Design review of a minibinder against an oomycete DUF5753 protein

A helical tyrosine stands out in this site on a DUF5753 domain-containing protein from Oomycota. It borders a patch of leucine, phenylalanine and tryptophan side chains, with an acidic loop to one side and several charged residues along its own helix. The starting binder had 63 residues in three helices and laid its first helix across the patch. All structures and binding effects described here were predicted by computation, and none was measured.

Target sequence: MVHYTLAGRVSSEEYAICDRLLDIMAAILPDCQITKLPSRTDRWPNDAAKLMRLYGFNLPTSSNLVISDVAIWTDTGRLLCSDVDTFSTFVGRNYGVQLDLTEAEVLLYIKANVDELRRQEQQAGDMAT

Starting binder sequence: SNSEEAKRRNLRIQILFAYIKIMDAKGIDFDKYIDEVAEMLEKSSDKELEEILKKLEEILKKQ

Structure prediction before any mutation:
Amino acid sequence: MVHYTLAGRVSSEEYAICDRLLDIMAAILPDCQITKLPSRTDRWPNDAAKLMRLYGFNLPTSSNLVISDVAIWTDTGRLLCSDVDTFSTFVGRNYGVQLDLTEAEVLLYIKANVDELRRQEQQAGDMAT
Amino acid sequence: SNSEEAKRRNLRIQILFAYIKIMDAKGIDFDKYIDEVAEMLEKSSDKELEEILKKLEEILKKQ
Repeated sequence: MVHYTLAGRVSSEEYAICDRLLDIMAAILPDCQITKLPSRTDRWPNDAAKLMRLYGFNLPTSSNLVISDVAIWTDTGRLLCSDVDTFSTFVGRNYGVQLDLTEAEVLLYIKANVDELRRQEQQAGDMAT
Repeated sequence: SNSEEAKRRNLRIQILFAYIKIMDAKGIDFDKYIDEVAEMLEKSSDKELEEILKKLEEILKKQ
């Protein structure tokens, strides 16, 4: 069993592609678990900084600002990758899964992911403490 | 072991991000509390972490 965690900027193309690759992997692989930690675009720099400061992930930065849109890790506790090209290569090489989306399809998945995050935020805001 | 520690760390990260999402949705500045919450999570047992995450996920999913 392998547990993959994807964190990233929900409005990014890289998040959408990695999200779809993970969903395909979970559908094909019987012992694959997935956790998704999407962040709003305005939150992602702060959320990514917390991954680095509190949990030691070495994400790419420029002038102390995270420049990647995704971070993917496994149960080893180490960062697997921080970009879609590296993750796509890893998935293709290890699992034979390849994803070839048009730009229109990527935008559709971005919209779906953004809408789901908004739904979760609305529900969380509506819950009584 | 290192594998067990990595799984606990992933659980703590999931809990932290759940708190971030919930507090942001309620208009609360979680950055004021982040270090205290992270420290509490570091001291929590596996059973306590699982219980916390389950409660927070119910809030986020609502079903």

Each candidate carried substitutions in the binder and was compared with the reference, the best design at that point.

The first candidate combined D24E and L41I. Binder Asp24, in the first helix, formed a salt bridge with target Arg40 close to target Glu121, while Leu41, in the second, grazed target Tyr55. Binding was expected to be weaker than the reference's. Glu24 paired with both Arg40 and Arg43 of the target and Ile41 stayed marginal, but binder Ala38 lost target Leu54. The added salt bridge may have come at the expense of packing, though neither substitution was tested alone.

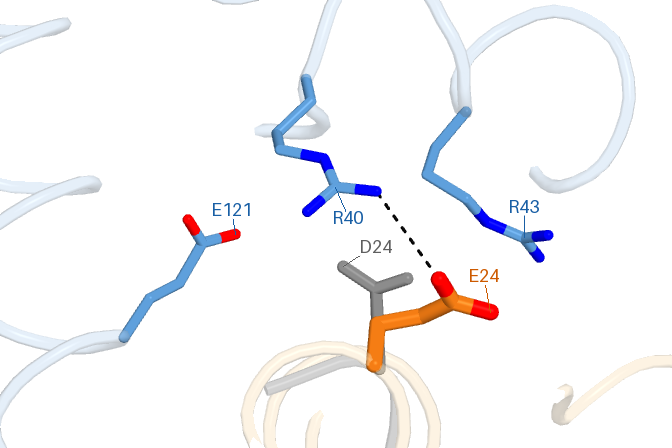
D24E beside target Arg40, Arg43 and Glu121, with the old side chain gray, the new one orange and target residues blue. Only one of the repeated predictions is pictured each time, with dashes for its possible hydrogen bonds; the text follows the consensus of the predictions, so the two can differ.

L16R replaced a first-helix leucine that rested against target Tyr55. Predicted affinity stood far below that of the reference, and the binder could not be placed reliably. A long, charged side chain probably made a poor replacement for nonpolar contact with the ring.

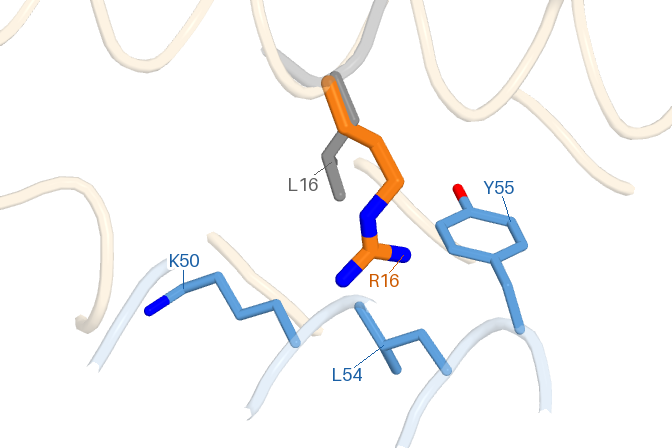
L16R overlaid on the reference pose, with target Lys50, Leu54 and Tyr55.

D35L changed a second-helix aspartate that formed a salt bridge with target Arg53. It presumably made the binder far inferior to the reference. No dependable complex emerged, which suggested that the charge pair helped position the second helix in a way leucine could not.

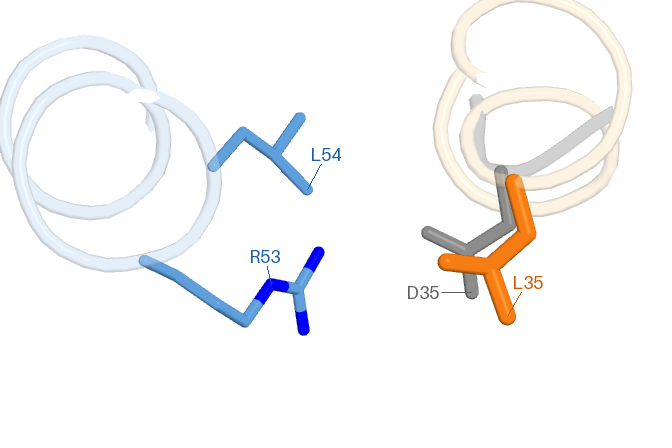
D35L with target Arg53 and Leu54.

K26D reversed the charge of a lysine at the end of the first helix that hydrogen-bonded to the backbone of target Ala124 and Met127. I read the prediction as a loss for binding. Asp26 only brushed target Ala124, Gly125 and Ala128. Backbone carbonyls at the end of a target helix would suit a positive donor, and aspartate likely had little to offer them.

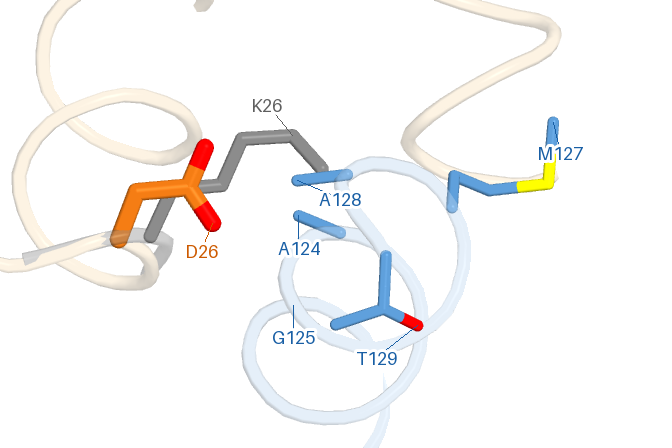
K26D with target Ala124, Gly125, Met127 and Ala128.

I20Q and A38N came together. Binder Ile20, in the first helix, lay against target Asp47 and Lys50, and Ala38, in the second, against target Leu54. The modelled complex was likely much looser than with the reference, and its geometry was uncertain. Polar amides may have disturbed either nonpolar contact, but their effects could not be separated.

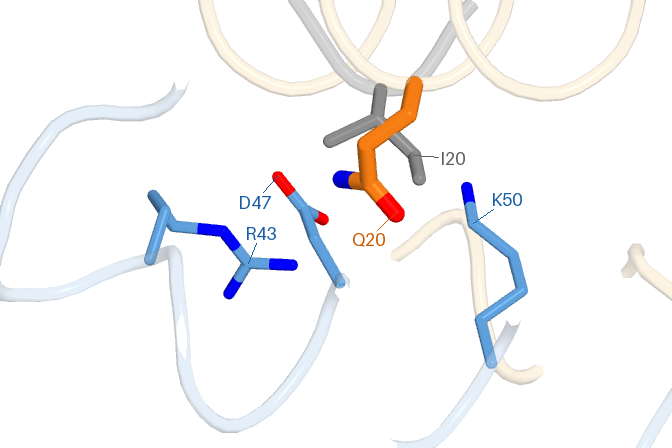
I20Q with target Arg43, Asp47 and Lys50.

The next candidate paired R9E with K26T. Binder Arg9, in the first helix, lay along target Tyr55 and Phe57 and hydrogen-bonded to the target backbone at Tyr55 and Gly77, as Lys26 did at Ala124 and Met127. Binding was expected to be much weaker than the reference's. No trustworthy arrangement was found. Both substitutions removed long, positive side chains that reached the target backbone, so either could have contributed.

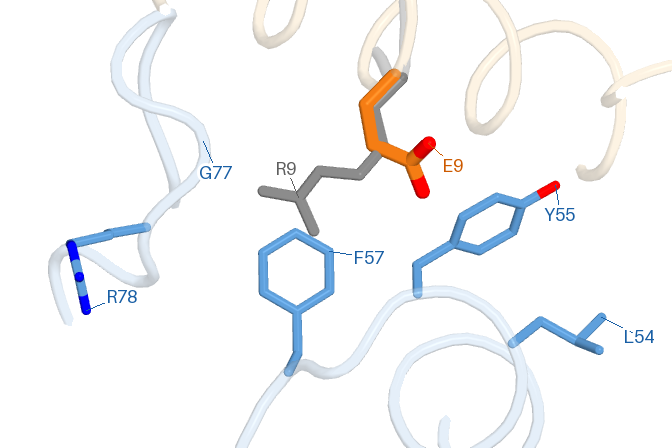
R9E overlaid on the reference pose, with target Tyr55, Phe57 and Gly77.

I20S and K21Q altered neighbors in the first helix. Ile20 touched target Asp47 and Lys50, while Lys21 touched target Leu117 and hydrogen-bonded to Gln120. Computed affinity stood about level with that of the reference, which was retained. Ser20 hydrogen-bonded to target Arg43 and Lys50, and Gln21 kept the bond to target Gln120 while touching Glu121. Binder Asp31 gained a bond to target Asn46, but Ala38 lost target Leu54. New polar contacts may have roughly offset lost packing.

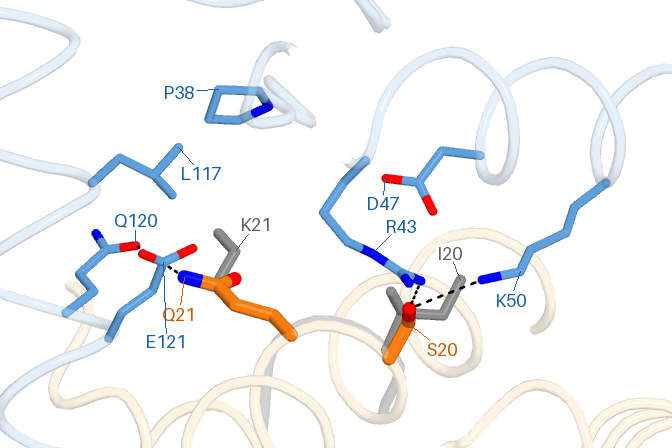
I20S and K21Q with target Arg43, Asp47, Lys50, Leu117, Gln120 and Glu121.

F17Y added a hydroxyl to a first-helix ring seated among target Leu37, Asp47 and Leu51. The binder was predicted to be far inferior to the reference, with no reliable bound position. The pocket probably lacked the room or the hydrogen-bond partner that a buried hydroxyl needs.

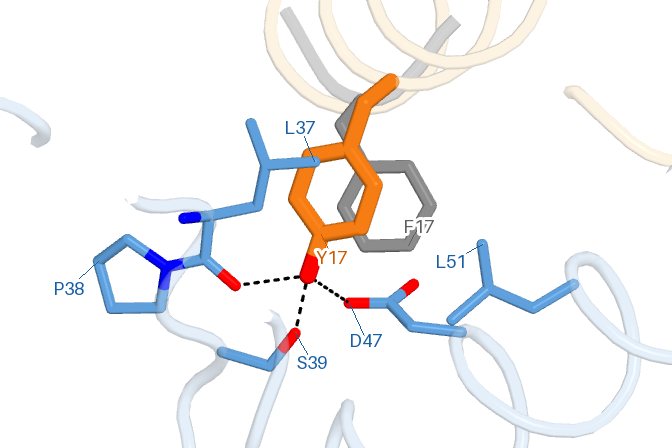
F17Y with target Leu37, Pro38, Asp47 and Leu51.

A6Y enlarged an alanine early in the first helix that touched target loop residues Asp75 and Thr76. I read the prediction as a gain for binding. Tyr6 extended the contact to target Gly77, and binder Ile13 picked up target Leu51, although Arg9 lost its bond to the backbone of target Tyr55. The ring likely covered loop surface beyond a methyl group's reach. This candidate became the reference.

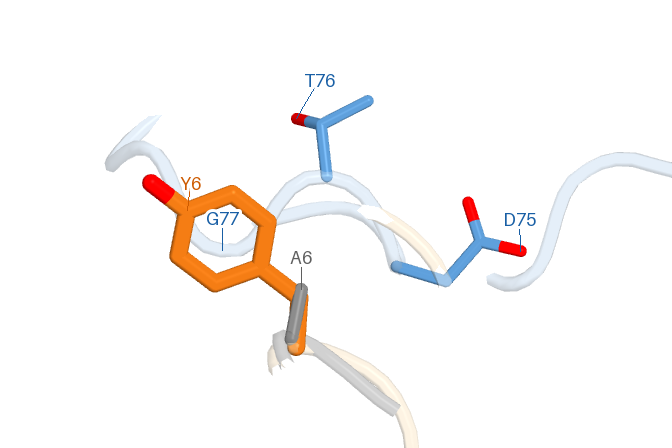
A6Y with target Asp75, Thr76 and Gly77.

I20L exchanged the isoleucine beside target Asp47 and Lys50 for its isomer. The modelled complex was likely much looser than with the reference. There were no dependable contacts to explain so large an effect. Leucine's different branching may have fitted badly, in a place where the smaller serine had been tolerated alongside K21Q.

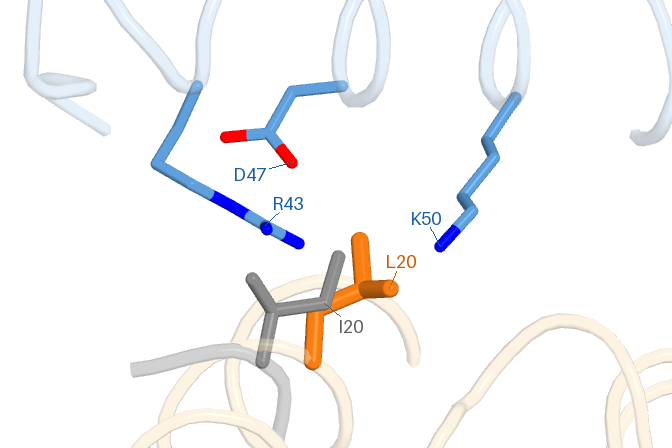
I20L with target Arg43, Asp47 and Lys50.

I20D put an acid in place of the same isoleucine, next to target Asp47 and Lys50. Binding was expected to be far weaker than the reference's, and the binder's placement was unresolved. Repulsion from Asp47 was plausible, but charge could not account for the leucine result, so shape probably mattered here too.

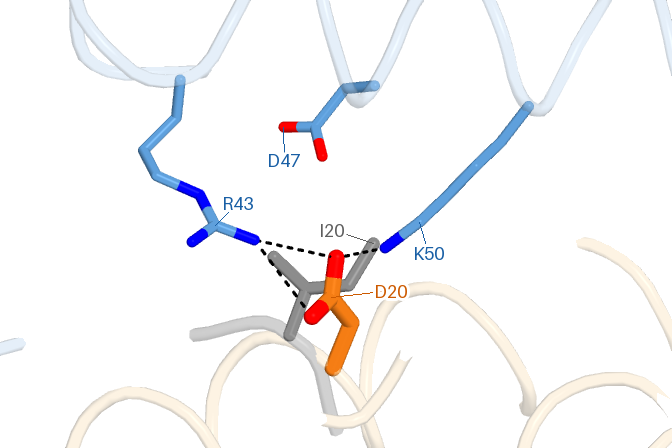
I20D with target Arg43, Asp47 and Lys50.

K7V replaced a first-helix lysine that leaned on target Asp75. Predicted affinity stood below that of the reference. Val7 made no lasting contact, binder Ile13 lost target Leu51, and Leu16 lost target Tyr55. The cause could have been the missing lysine or a shift in the helix, which accommodates beta-branched valine poorly.

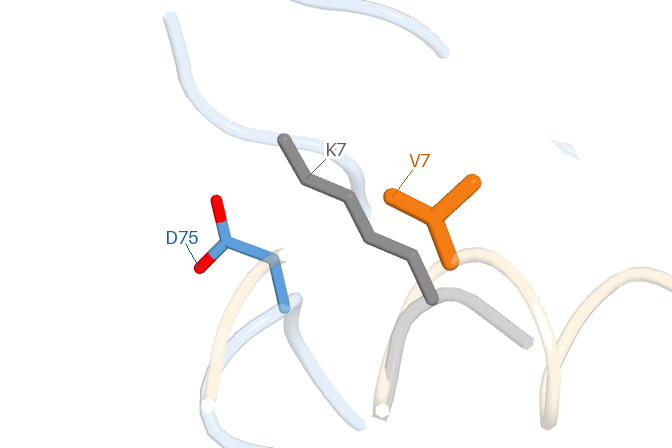
K7V with target Asp75.

K21Y was combined with K61Q. In the reference, binder Lys21 touched target Leu117, and Lys61, in the tail, made a backbone hydrogen bond with target Gln123. The pair presumably made the binder superior to the reference. Tyr21 lay against target Pro38 and hydrogen-bonded to its backbone, while Gln61 touched target Gln123. Binder Leu16 lost target Tyr55, and Lys62 lost a bond to target Gln123. The ring's reach to a target strand was a plausible benefit, though the credit could not be divided. Both substitutions were carried forward.

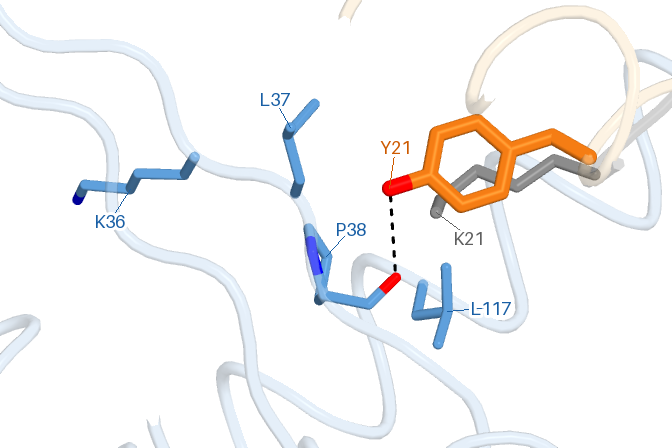
K21Y with target Lys36, Leu37, Pro38 and Leu117.

R12I shortened a first-helix arginine that lay against target Tyr55. I read the prediction as a loss for binding. Ile12 hardly reached the ring, binder Arg9 and Asn10 rearranged their hydrogen bonds, and Ala38 lost target Leu54. Arginine's length and flexibility probably suited this edge of the site better than a compact, branched side chain.

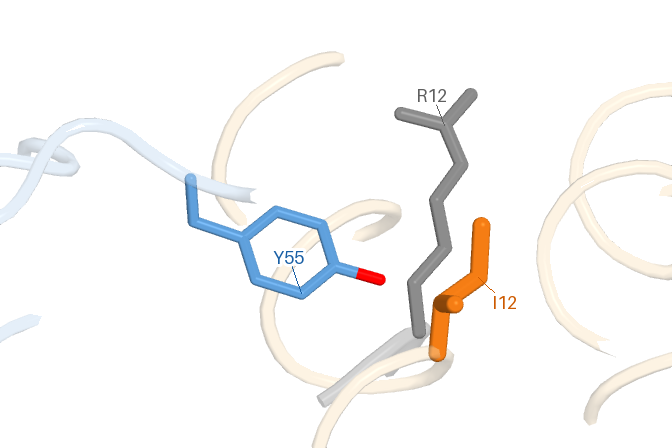
R12I with target Tyr55.

F30R replaced a second-helix phenylalanine that only skimmed target Lys50. The modelled complex was likely tighter than with the reference. Arg30 formed a salt bridge with target Asp47, hydrogen-bonded to Asn46 and lay against Arg43. Binder Leu16 regained target Tyr55 and Tyr21 reached target Leu117, while binder Arg12, Ile20 and Asp24 lost target Tyr55, Asp47 and Arg40, respectively. The gains apparently outweighed both these losses and the nearby positive charges of target Arg43 and Lys50. F30R joined the reference.

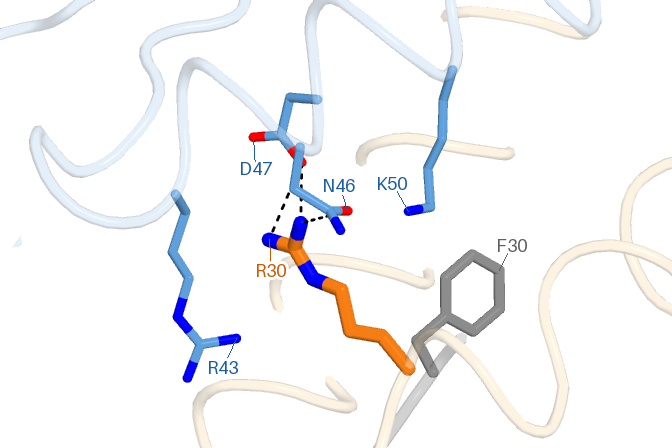
F30R with target Arg43, Asn46, Asp47 and Lys50.

Y21S removed the ring that touched target Pro38 and Leu117 and bonded to the Pro38 backbone. Binding was expected to be weaker than the reference's. Ser21 held no consistent contact, and binder Asp31 lost its bond to target Asn46. A hydroxyl seemed to need the ring to carry it across the gap.

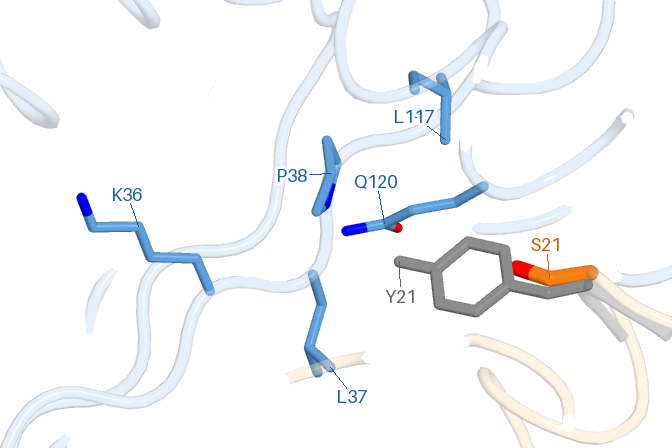
Y21S with target Pro38, Leu117 and Gln120.

Y6R and R30L came together. Binder Tyr6 covered target Asp75, Thr76 and Gly77, while Arg30 engaged target Arg43, Asn46 and Asp47. Computed affinity stood far below that of the reference, with no credible bound structure. Losing the ring on the loop, the polar bonds to the helix, or both could have been responsible.

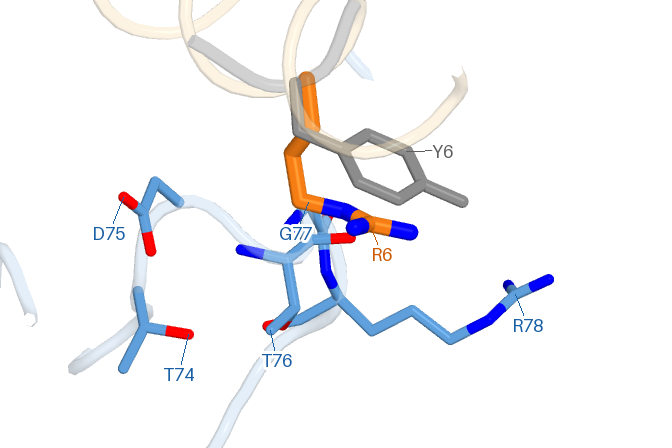
Y6R overlaid on the reference pose, with target Asp75, Thr76, Gly77 and Arg78.

K7A trimmed the lysine beside target Asp75. It presumably left the binder on par with the reference, which was kept. Ala7 scarcely met Asp75, so that contact looked dispensable, and the earlier loss with K7V more likely came from valine itself.

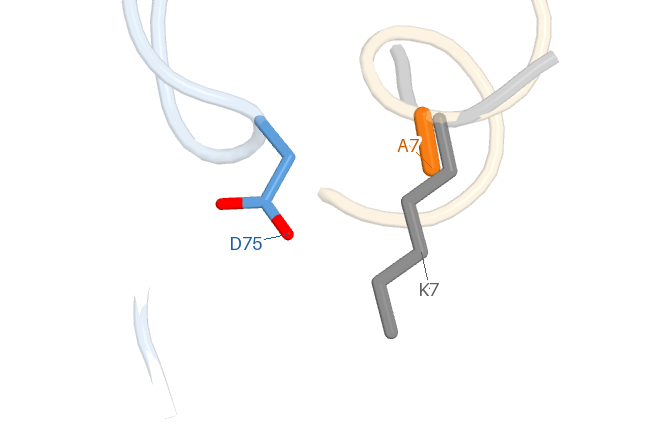
K7A with target Asp75.

The best design overall carried A6Y, K21Y, F30R and K61Q. It was predicted to bind far better than the starting binder, and its interface was modelled with confidence.

Final binder sequence: SNSEEYKRRNLRIQILFAYIYIMDAKGIDRDKYIDEVAEMLEKSSDKELEEILKKLEEILQKQ

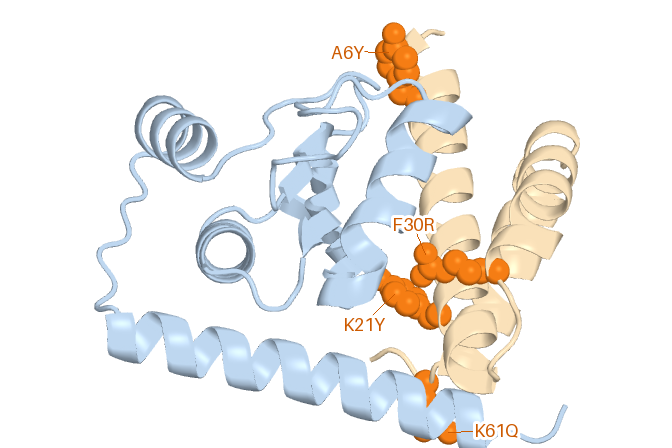
The final complex, with the target pale blue, the binder pale orange and the side chains that differ from the start as orange spheres.

The predictions favored a nonpolar center on the binder's first helix, with Ile13, Leu16 and Phe17 covering target Leu37, Leu51, Tyr55, Phe57 and Trp73. Tyrosines suited both flanks, at binder position 6 against the target's Asp75 loop and at 21 against target Pro38. Long, positive side chains were preferred at binder positions 12 and 26, and probably at 9. On the second helix, the models favored matching the target's charges, with binder Arg30, Asp31 and Asp35 facing target Asp47, Lys50 and Arg53, respectively. Binder position 7 accepted lysine or alanine. Position 20 was safest as isoleucine, although it made no steady contact in the final model, and serine was tolerated there alongside K21Q. The predictions argued against valine at 7, isoleucine at 12, arginine at 16, a ring hydroxyl at 17, leucine or aspartate at 20, serine at 21, aspartate at 26 and leucine in place of the acid at 35.